Nanobody substitutions against a DUF4314 domain-containing protein

The target is a DUF4314 domain-containing protein from the Vibrio harveyi group, and the binder is a nanobody; each chain is numbered sequentially from its first residue.

Target sequence: MKIEGMPSQFKVNMVKNSFPEGTRIEMLSMQNDPDPIPTGTKGTVKSVDDMGTLLMSWDNGRTLGVCVLEGDEVKII

Starting nanobody sequence: QVQLVESGGGLVQAGGSLTLSCVASGRTSNIQAMGWFRQAPGKEREFVAAINLIDGITNYADSVKGRFTISRDDAKNTVYLQMNSLKPEETAVYYCAALRFDVDEGRFKPKDYWGQGTQVTVSS

Modelled complex:
Amino acid sequence: MKIEGMPSQFKVNMVKNSFPEGTRIEMLSMQNDPDPIPTGTKGTVKSVDDMGTLLMSWDNGRTLGVCVLEGDEVKII
Amino acid sequence: QVQLVESGGGLVQAGGSLTLSCVASGRTSNIQAMGWFRQAPGKEREFVAAINLIDGITNYADSVKGRFTISRDDAKNTVYLQMNSLKPEETAVYYCAALRFDVDEGRFKPKDYWGQGTQVTVSS
């Protein structure tokens, strides 16, 4: 199946612009992971990959990524 | 909410040019990007062009690079698609789209909006 890339690619570029390296965020909701980052946990964005996933350094030591285009919700602090 | 209204479609001969316009109204200050998609009969909607309204970066489908240009007029909340050297296979309904991020209390929440479409027919 071929995905028309530009709605997704366009959204990924916007995520990259919204979450530069060093952005501080707080986890609000992560509903589609068996071991989610708890609500209220703070972390620092390391980068955004080509799928729009925030690659993270969480203050609790975890690195689980955030998929803001797939329903994960965060607050920029 | 955002409303998008396209105009400028019509009939043109192959090799000709058209300019499409898309006017945004409503809560337009939160629109981060606008773009154009098209759908020919019996086909899936496909991406044509988009512009990031924050930094001005543009993206084009490979099939239209060098012939189509997306531009904007922020004072009119309007995005344009200049289509040159049109081909018969570009006959389609052209849709304007906008990506708006809700930033209530810092929460990041993207939302897509779509216009009703404008018909472009390239003959001969």
């Amino acid at each position: 199946m071929k995905i028309e890339g530009m709605p997704s690619q366009f959204k990924v570029n916007m995520v990259k612009n919204s979450f530069p390296e060093g952005t501080r965020i707080e986890m609000l909701s992560m509903q589609n992971d068996p071991d989610p980052i708890p609500t209220g946990t703070k972390g620092t964005v390391k980068s955004v990959d080509d799928m729009g996933t925030l690659l993270m350094s969480w203050d609790n030591g975890r690195t689980l990524g955030v998929c803001v285009l797939e329903g994960d919700e965060v607050k920029i602090i | 909410q955002v409303q998008l209204v396209e105009s400028g479609g019509g009939l043109v001969q192959a090799g000709g040019s058209l300019t499409l316009s898309c006017v945004a109204s409503g809560r337009t200050s939160n629109i981060q990007a606008m773009g154009w998609f098209r759908q020919a009969p019996g086909k899936e909607r496909e991406f044509v062009a988009a512009i990031n309204l924050i930094d001005g970066i543009t993206n084009y489908a490979d099939s239209v690079k060098g012939r189509f240009t997306i531009s904007r007029d922020d004072a009119k909340n309007t995005v344009y698609l200049q289509m040159n050297s049109l081909k018969p296979e570009e006959t389609a309904v052209y849709y304007c789209a906008a990506l708006r991020f809700d930033v209530d209390e810092g929460r990041f929440k993207p939302k897509d909006y779509w216009g009703q479409g404008t018909q472009v027919t390239v003959s001969s």

All the structures and binding outcomes discussed here were computed; none was measured in a laboratory.

The first candidate combined Ala50Leu + Leu99Lys, with the starting nanobody as the incumbent. Position 50 lies in CDR2 and position 99 in CDR3. One substitution enlarged a small hydrophobic residue; the other exchanged a hydrophobic residue for a positively charged one. The incumbent had no reliable modelled interface, so the old contacts were unknown. The candidate was predicted to bind worse, and the starting nanobody remained the incumbent. The new side chains could not be placed reliably either. Burying a lysine's charge in place of leucine may have been costly, but the pair was not separated.

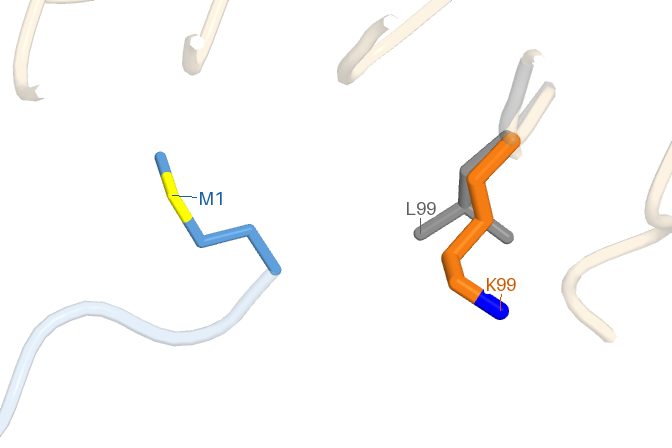
Close-up of Leu99Lys, with the old side chain in gray, the new one in orange and the target's Met1 in blue; the old binder is laid onto the new pose. Dashes in these pictures mark polar contacts in a single prediction; the description keeps to bonds found in a majority of the models.

The next candidate carried Arg107Met, in CDR3. This removed a positive charge while keeping a long, flexible side chain. Again, there was no dependable picture of what the arginine touched. The prediction put the candidate level with the incumbent, which stayed in place. Methionine's contacts were also unresolved, so the model gave no structural explanation for the tie.

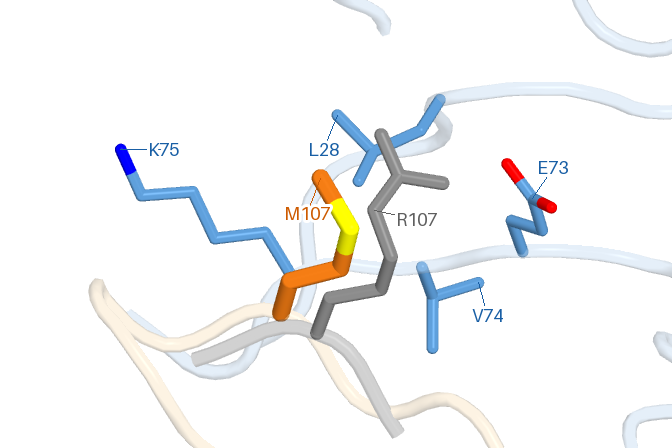
Close-up of Arg107Met, with the target's Leu28, Glu73, Val74 and Lys75 drawn.

Phe108Val + Pro110Arg followed, both in CDR3. The first traded a large aromatic ring for a smaller aliphatic side chain, and the second replaced a rigid, uncharged residue with a long, positively charged one. Neither original residue had a trustworthy contact assignment. This candidate scored below the incumbent in the prediction and was set aside. No contacts could be assigned to the new residues. Loss of aromatic surface at 108 is one possible reason, though the arginine could equally have been responsible.

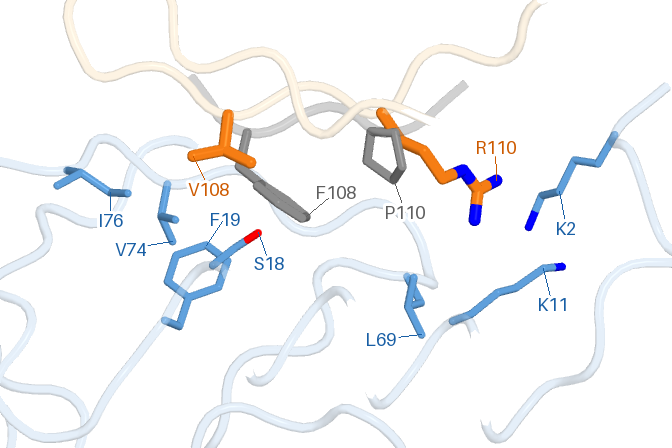
Close-up of Phe108Val and Pro110Arg, with the target's Lys2, Lys11, Ser18, Phe19, Leu69, Val74 and Ile76 drawn.

Ile51Val then shortened a hydrophobic side chain in CDR2. The isoleucine's role at the interface was unclear from the incumbent's model. The candidate came out even with the incumbent in the prediction, so the isoleucine was retained. The valine made only marginal contact with the target's Phe10. Such a slight contact, along with the similar chemistry of the two residues, may be why little changed.

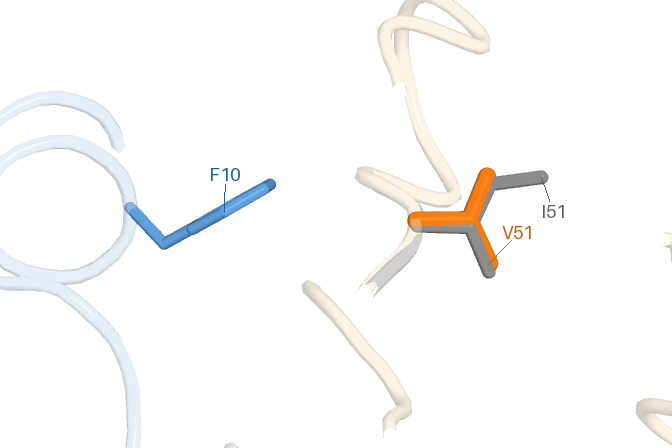
Close-up of Ile51Val, with the target's Phe10 drawn and the old binder laid onto the new pose.

The next pair, Gly106Glu + Asp112Tyr, lay in CDR3. One introduced a negative charge where there had been no side chain; the other removed a negative charge and added an aromatic ring. What the glycine and aspartate had touched remained uncertain. The candidate was expected to reduce affinity, and the incumbent was unchanged. Neither new residue had a reliable position, so the contacts did not explain the result or show which substitution mattered more.

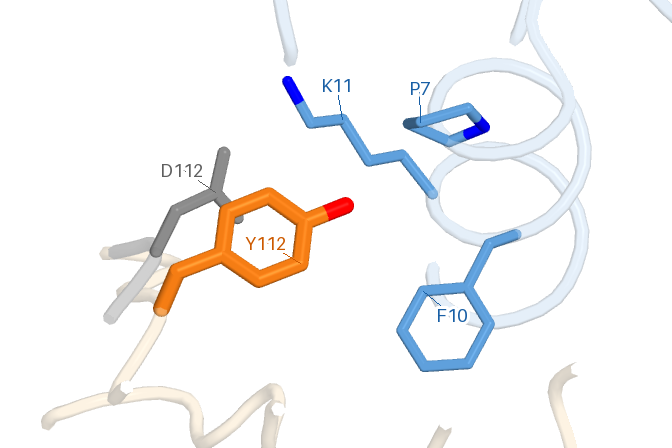
Close-up of Asp112Tyr, with the target's Pro7, Phe10 and Lys11 drawn.

Ile51Leu + Asp55Glu made two conservative exchanges in CDR2: one hydrophobic residue for another of the same size, and one acidic residue for a longer one. The incumbent's contacts at both positions were unresolved. The two designs were predicted to bind about equally well, and neither substitution was adopted. In the new model, Leu51 only grazed the target's Phe10, while Glu55 formed a hydrogen bond to the target's Asn17. That additional polar contact apparently brought no net predicted gain.

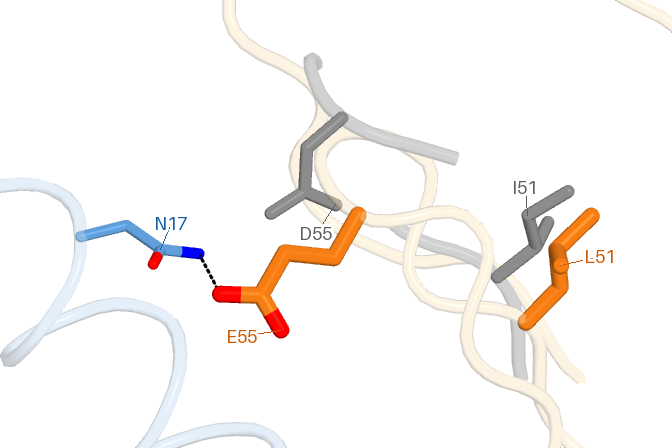
Close-up of Ile51Leu and Asp55Glu, with the target's Asn17 drawn.

Gly106Phe + Pro110Phe placed two large aromatic side chains in CDR3, replacing a residue with no side chain and a compact, rigid one. No earlier contacts could be stated with confidence. The candidate came out behind in the prediction, leaving the incumbent as it was. The phenylalanines had no reliable contacts, so the model did not say whether one or both were unfavorable. Bulk at the former glycine is a plausible problem, but only an inference.

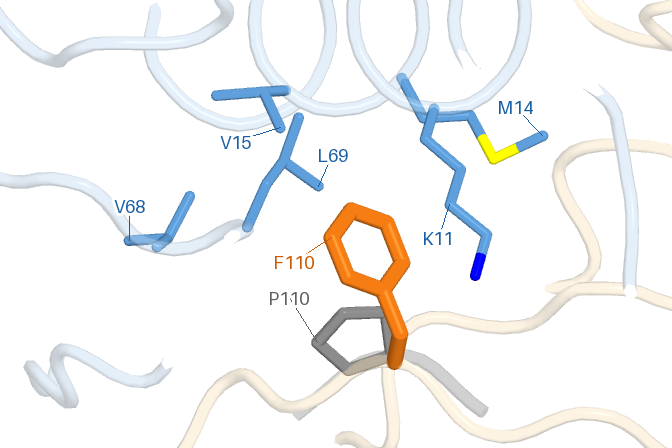
Close-up of Pro110Phe, with the target's Lys11, Met14, Val15, Val68 and Leu69 drawn.

Gly106Thr + Pro110Gly changed the same two positions differently, adding a small polar side chain at 106 and removing the proline ring at 110. The incumbent's interface was still not reliably modelled. The candidate was predicted to bind more weakly and did not replace it. The new contacts were equally uncertain. Greater flexibility from Pro110Gly may have contributed, but the pair leaves its separate effect unknown.

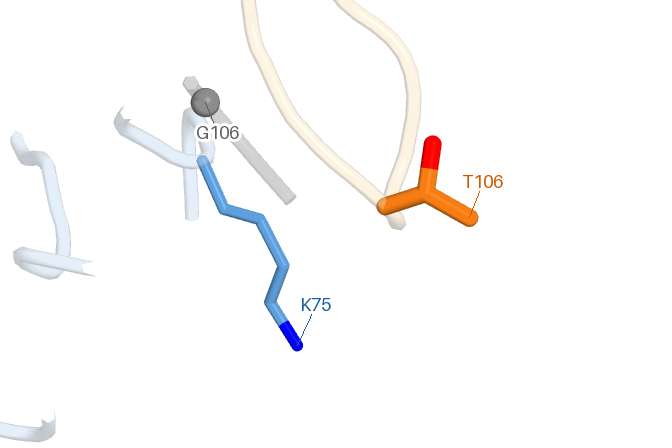
Close-up of Gly106Thr, with the target's Lys75 drawn and the old binder laid onto the new pose.

Glu105Asp + Arg107His came next in CDR3. The first shortened an acidic side chain; the second replaced arginine with a smaller, aromatic residue. The old residues' contacts could not be assigned. This candidate was predicted to bind better and became the new incumbent, carrying both substitutions forward. Asp105 formed a salt bridge with the target's Lys75, while His107 packed against the target's Leu28 and Glu73 and hydrogen-bonded to Glu73. These complementary contacts may have helped, although the pair was not separated and glutamate has the same charge as aspartate.

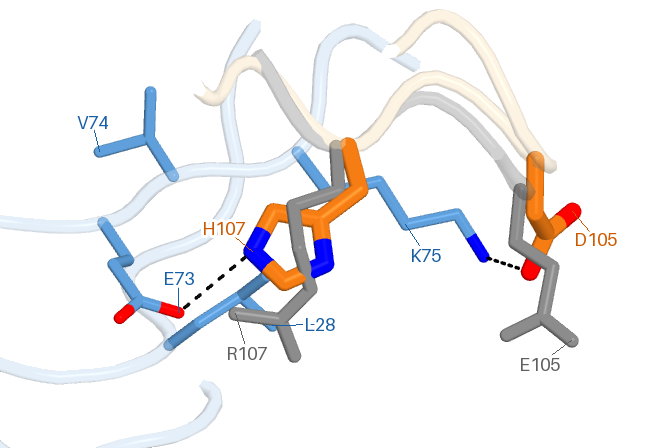
Close-up of Glu105Asp and Arg107His, with the target's Leu28, Glu73, Val74 and Lys75 drawn.

Asn52Phe + Lys109His was tested on that background. In CDR2, Asn52 had packed against the target's Phe10; in CDR3, Lys109 had made no consistent target contact. The substitutions put an aromatic ring at 52 and a smaller side chain at 109. The candidate was expected to reduce affinity, so the incumbent stood. No reliable contacts replaced those of Asn52. The larger phenylalanine may have fitted poorly, but the histidine could also have contributed.

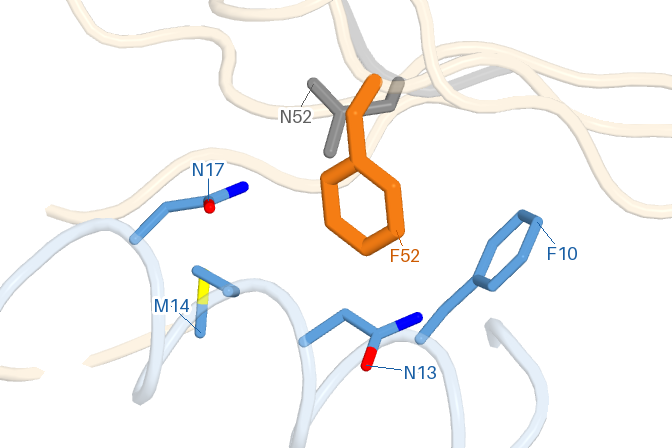
Close-up of Asn52Phe, with the target's Phe10, Asn13, Met14 and Asn17 drawn.

Ala98Leu + Lys109Arg, in CDR3, enlarged one hydrophobic residue and swapped one positively charged residue for another. Ala98 had made only a fleeting contact with the target's Met6, and Lys109 had no stable partner. The candidate scored far below the incumbent in the prediction and was not adopted. Its new side chains had no dependable placement. Since the lysine-to-arginine change preserved charge, crowding by Leu98 is a reasonable suspicion, not an isolated effect.

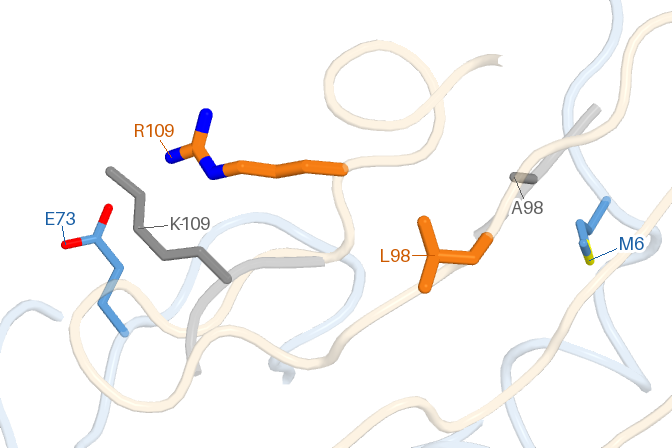
Close-up of Ala98Leu and Lys109Arg, with the target's Met6 and Glu73 drawn.

Asp105Tyr tested a single CDR3 position. The aspartate had formed a salt bridge with the target's Lys75, and the substitution exchanged its negative charge for a large aromatic side chain. The candidate was predicted to bind worse, and Asp105 was retained. Tyr105 had no reliable contacts. A neutral tyrosine cannot replace the salt bridge, which likely accounts for at least part of the loss.

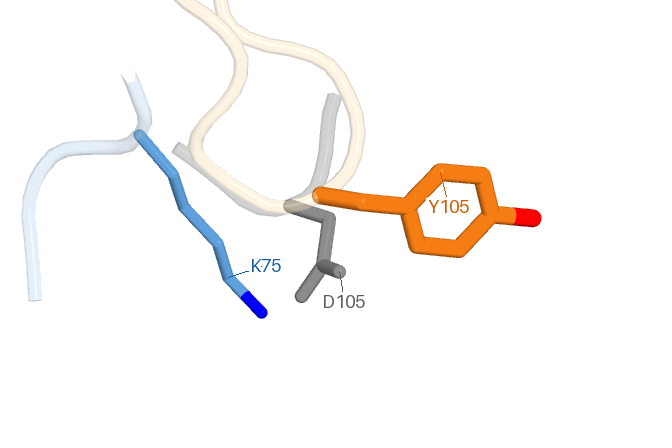
Close-up of Asp105Tyr, with the target's Lys75 drawn.

Asp102Glu + Pro110Tyr brought together a longer acidic side chain and a large aromatic one with a polar hydroxyl group, both in CDR3. Asp102 had lacked a stable target contact, while Pro110 had packed against the target's Leu69. The candidate was predicted to bind much more tightly and became the incumbent with both substitutions. Glu102 still had no steady partner. Tyr110 packed against the target's Lys11, Met14 and Leu69 and hydrogen-bonded to the backbone of Leu69. Elsewhere, binder Phe108 gained contact with Met14, and Asp112 with Gly5 and the Met6 backbone; Phe37's packing on Gly5 and Asp105's salt bridge were absent. The broader contacts of Tyr110 probably helped, but this pair alone could not assign the credit.

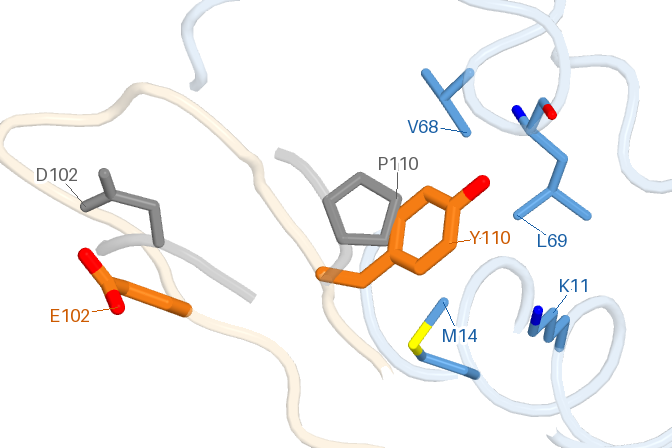
Close-up of Asp102Glu and Pro110Tyr, with the target's Lys11, Met14, Val68 and Leu69 drawn.

Phe101Val changed a CDR3 residue that had packed against the target's Met14, replacing its aromatic ring with a smaller hydrophobic side chain. The candidate came out ahead in the prediction, and Val101 entered the incumbent. Valine preserved the Met14 contact, although binder Phe108 no longer packed there. A compact hydrophobic residue may simply have fitted better at 101.

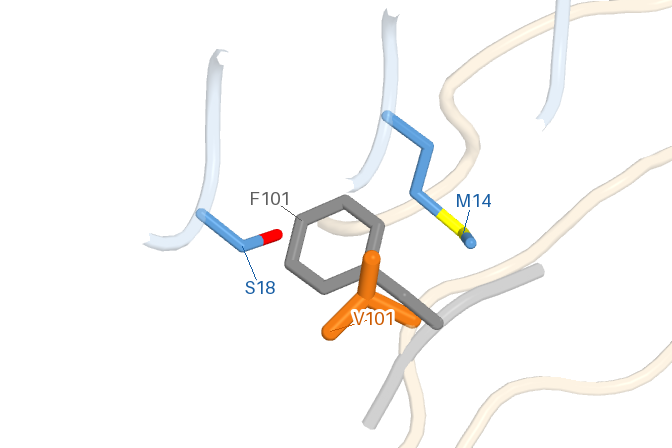
Close-up of Phe101Val, with the target's Met14 and Ser18 drawn.

Asn59Ser + Asp112Trp affected CDR2 and CDR3. Asn59 had packed against the target's Gln9 and Phe10. Asp112 had packed against Gly5, hydrogen-bonded to the Met6 backbone and formed a salt bridge with Lys11. The substitutions shortened the first side chain and replaced the second's negative charge with a bulky aromatic group. The candidate was predicted to bind far more weakly, so both original residues stayed. Neither replacement had dependable contacts. Losing the charge opposite Lys11 is a likely contributor, but the effect of Asn59Ser was not separated from it.

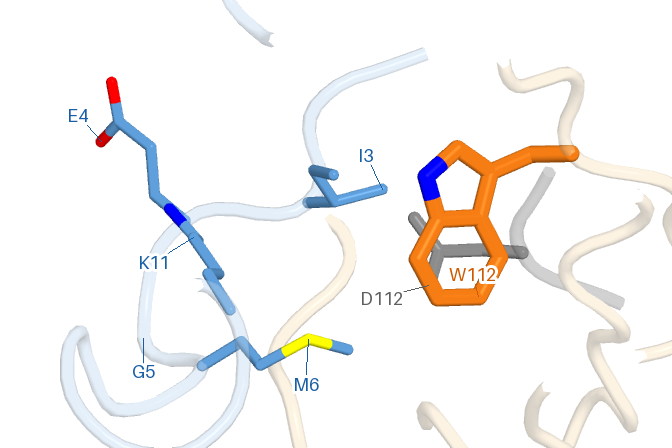
Close-up of Asp112Trp, with the target's Ile3, Glu4, Gly5, Met6 and Lys11 drawn.

Tyr110Ile tested an aliphatic side chain where the incumbent's CDR3 tyrosine had packed against the target's Lys11, Met14 and Leu69. The candidate scored below the incumbent in the prediction, and Tyr110 was retained. Ile110 packed only against Met14. Binder Asn59 gained contact with Pro7, but Asp112 lost its contacts with Gly5, the Met6 backbone and Lys11. The smaller, nonaromatic isoleucine probably could not maintain the tyrosine's broader contact surface.

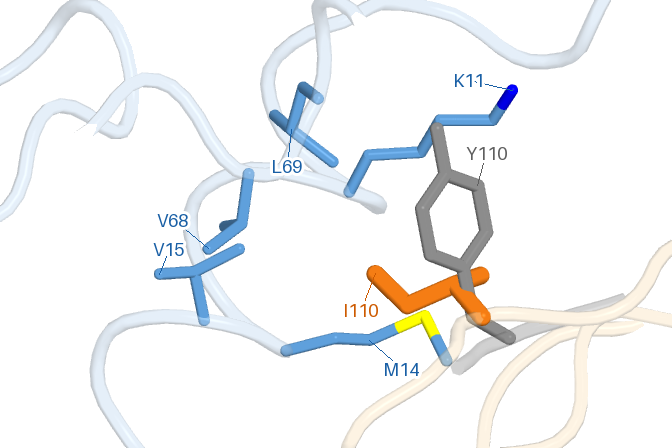
Close-up of Tyr110Ile, with the target's Lys11, Met14, Val15, Val68 and Leu69 drawn.

The overall best design was therefore the incumbent carrying Phe101Val + Asp102Glu + Glu105Asp + Arg107His + Pro110Tyr. It was predicted to bind far better than the starting nanobody, with a confidently modelled interface.

Best nanobody sequence: QVQLVESGGGLVQAGGSLTLSCVASGRTSNIQAMGWFRQAPGKEREFVAAINLIDGITNYADSVKGRFTISRDDAKNTVYLQMNSLKPEETAVYYCAALRVEVDDGHFKYKDYWGQGTQVTVSS

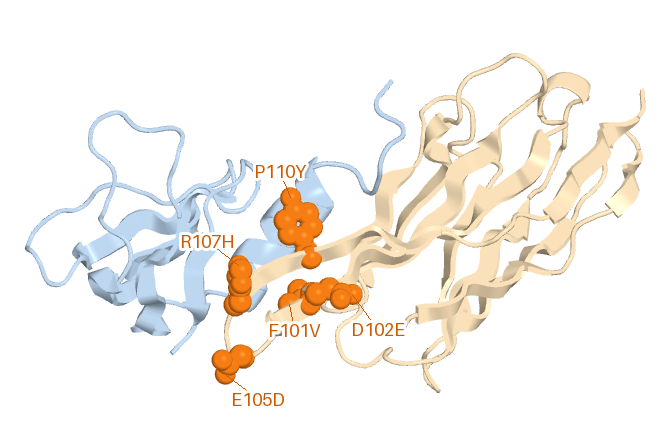
The whole final complex, with the target in pale blue, the binder in pale orange and the side chains that differ from the start shown as orange spheres.

For this target, the predictions favored a CDR3 that combined hydrophobic packing with well-placed charge. Binder Leu99 packed against the target's Met6, Phe10, Lys11 and Met14, and Phe108 against Ser18, Phe19 and Val68; a hydrophobic residue at 99 and an aromatic one at 108 were the safer choices, though their replacements were tested only in pairs. Position 101 favored compact valine over phenylalanine. Position 110 favored tyrosine over isoleucine; phenylalanine had failed there only alongside a change at Gly106, so the value of the hydroxyl remains open.

Acidic residues suited positions 105 and 112, facing the target's Lys75 and Lys11. The evidence was clearer at 105, where tyrosine alone was unfavorable, than at 112, where both aromatic replacements came with other changes. His107 complemented Glu73 and Leu28, but its benefit was never separated from that of Asp105. Glu102 had no steady contact to explain a benefit.

Gly106 was best left without a side chain: its backbone bonded to that of Ile76, and every pair that replaced it was unfavorable. In CDR2, the predictions favored keeping small Ala50 and the polar Asn52 and Asn59 around Phe10, again with only paired evidence, while position 51 tolerated similar hydrophobic residues. The main things to avoid were lost charge opposite the target's lysines and added bulk at tight positions.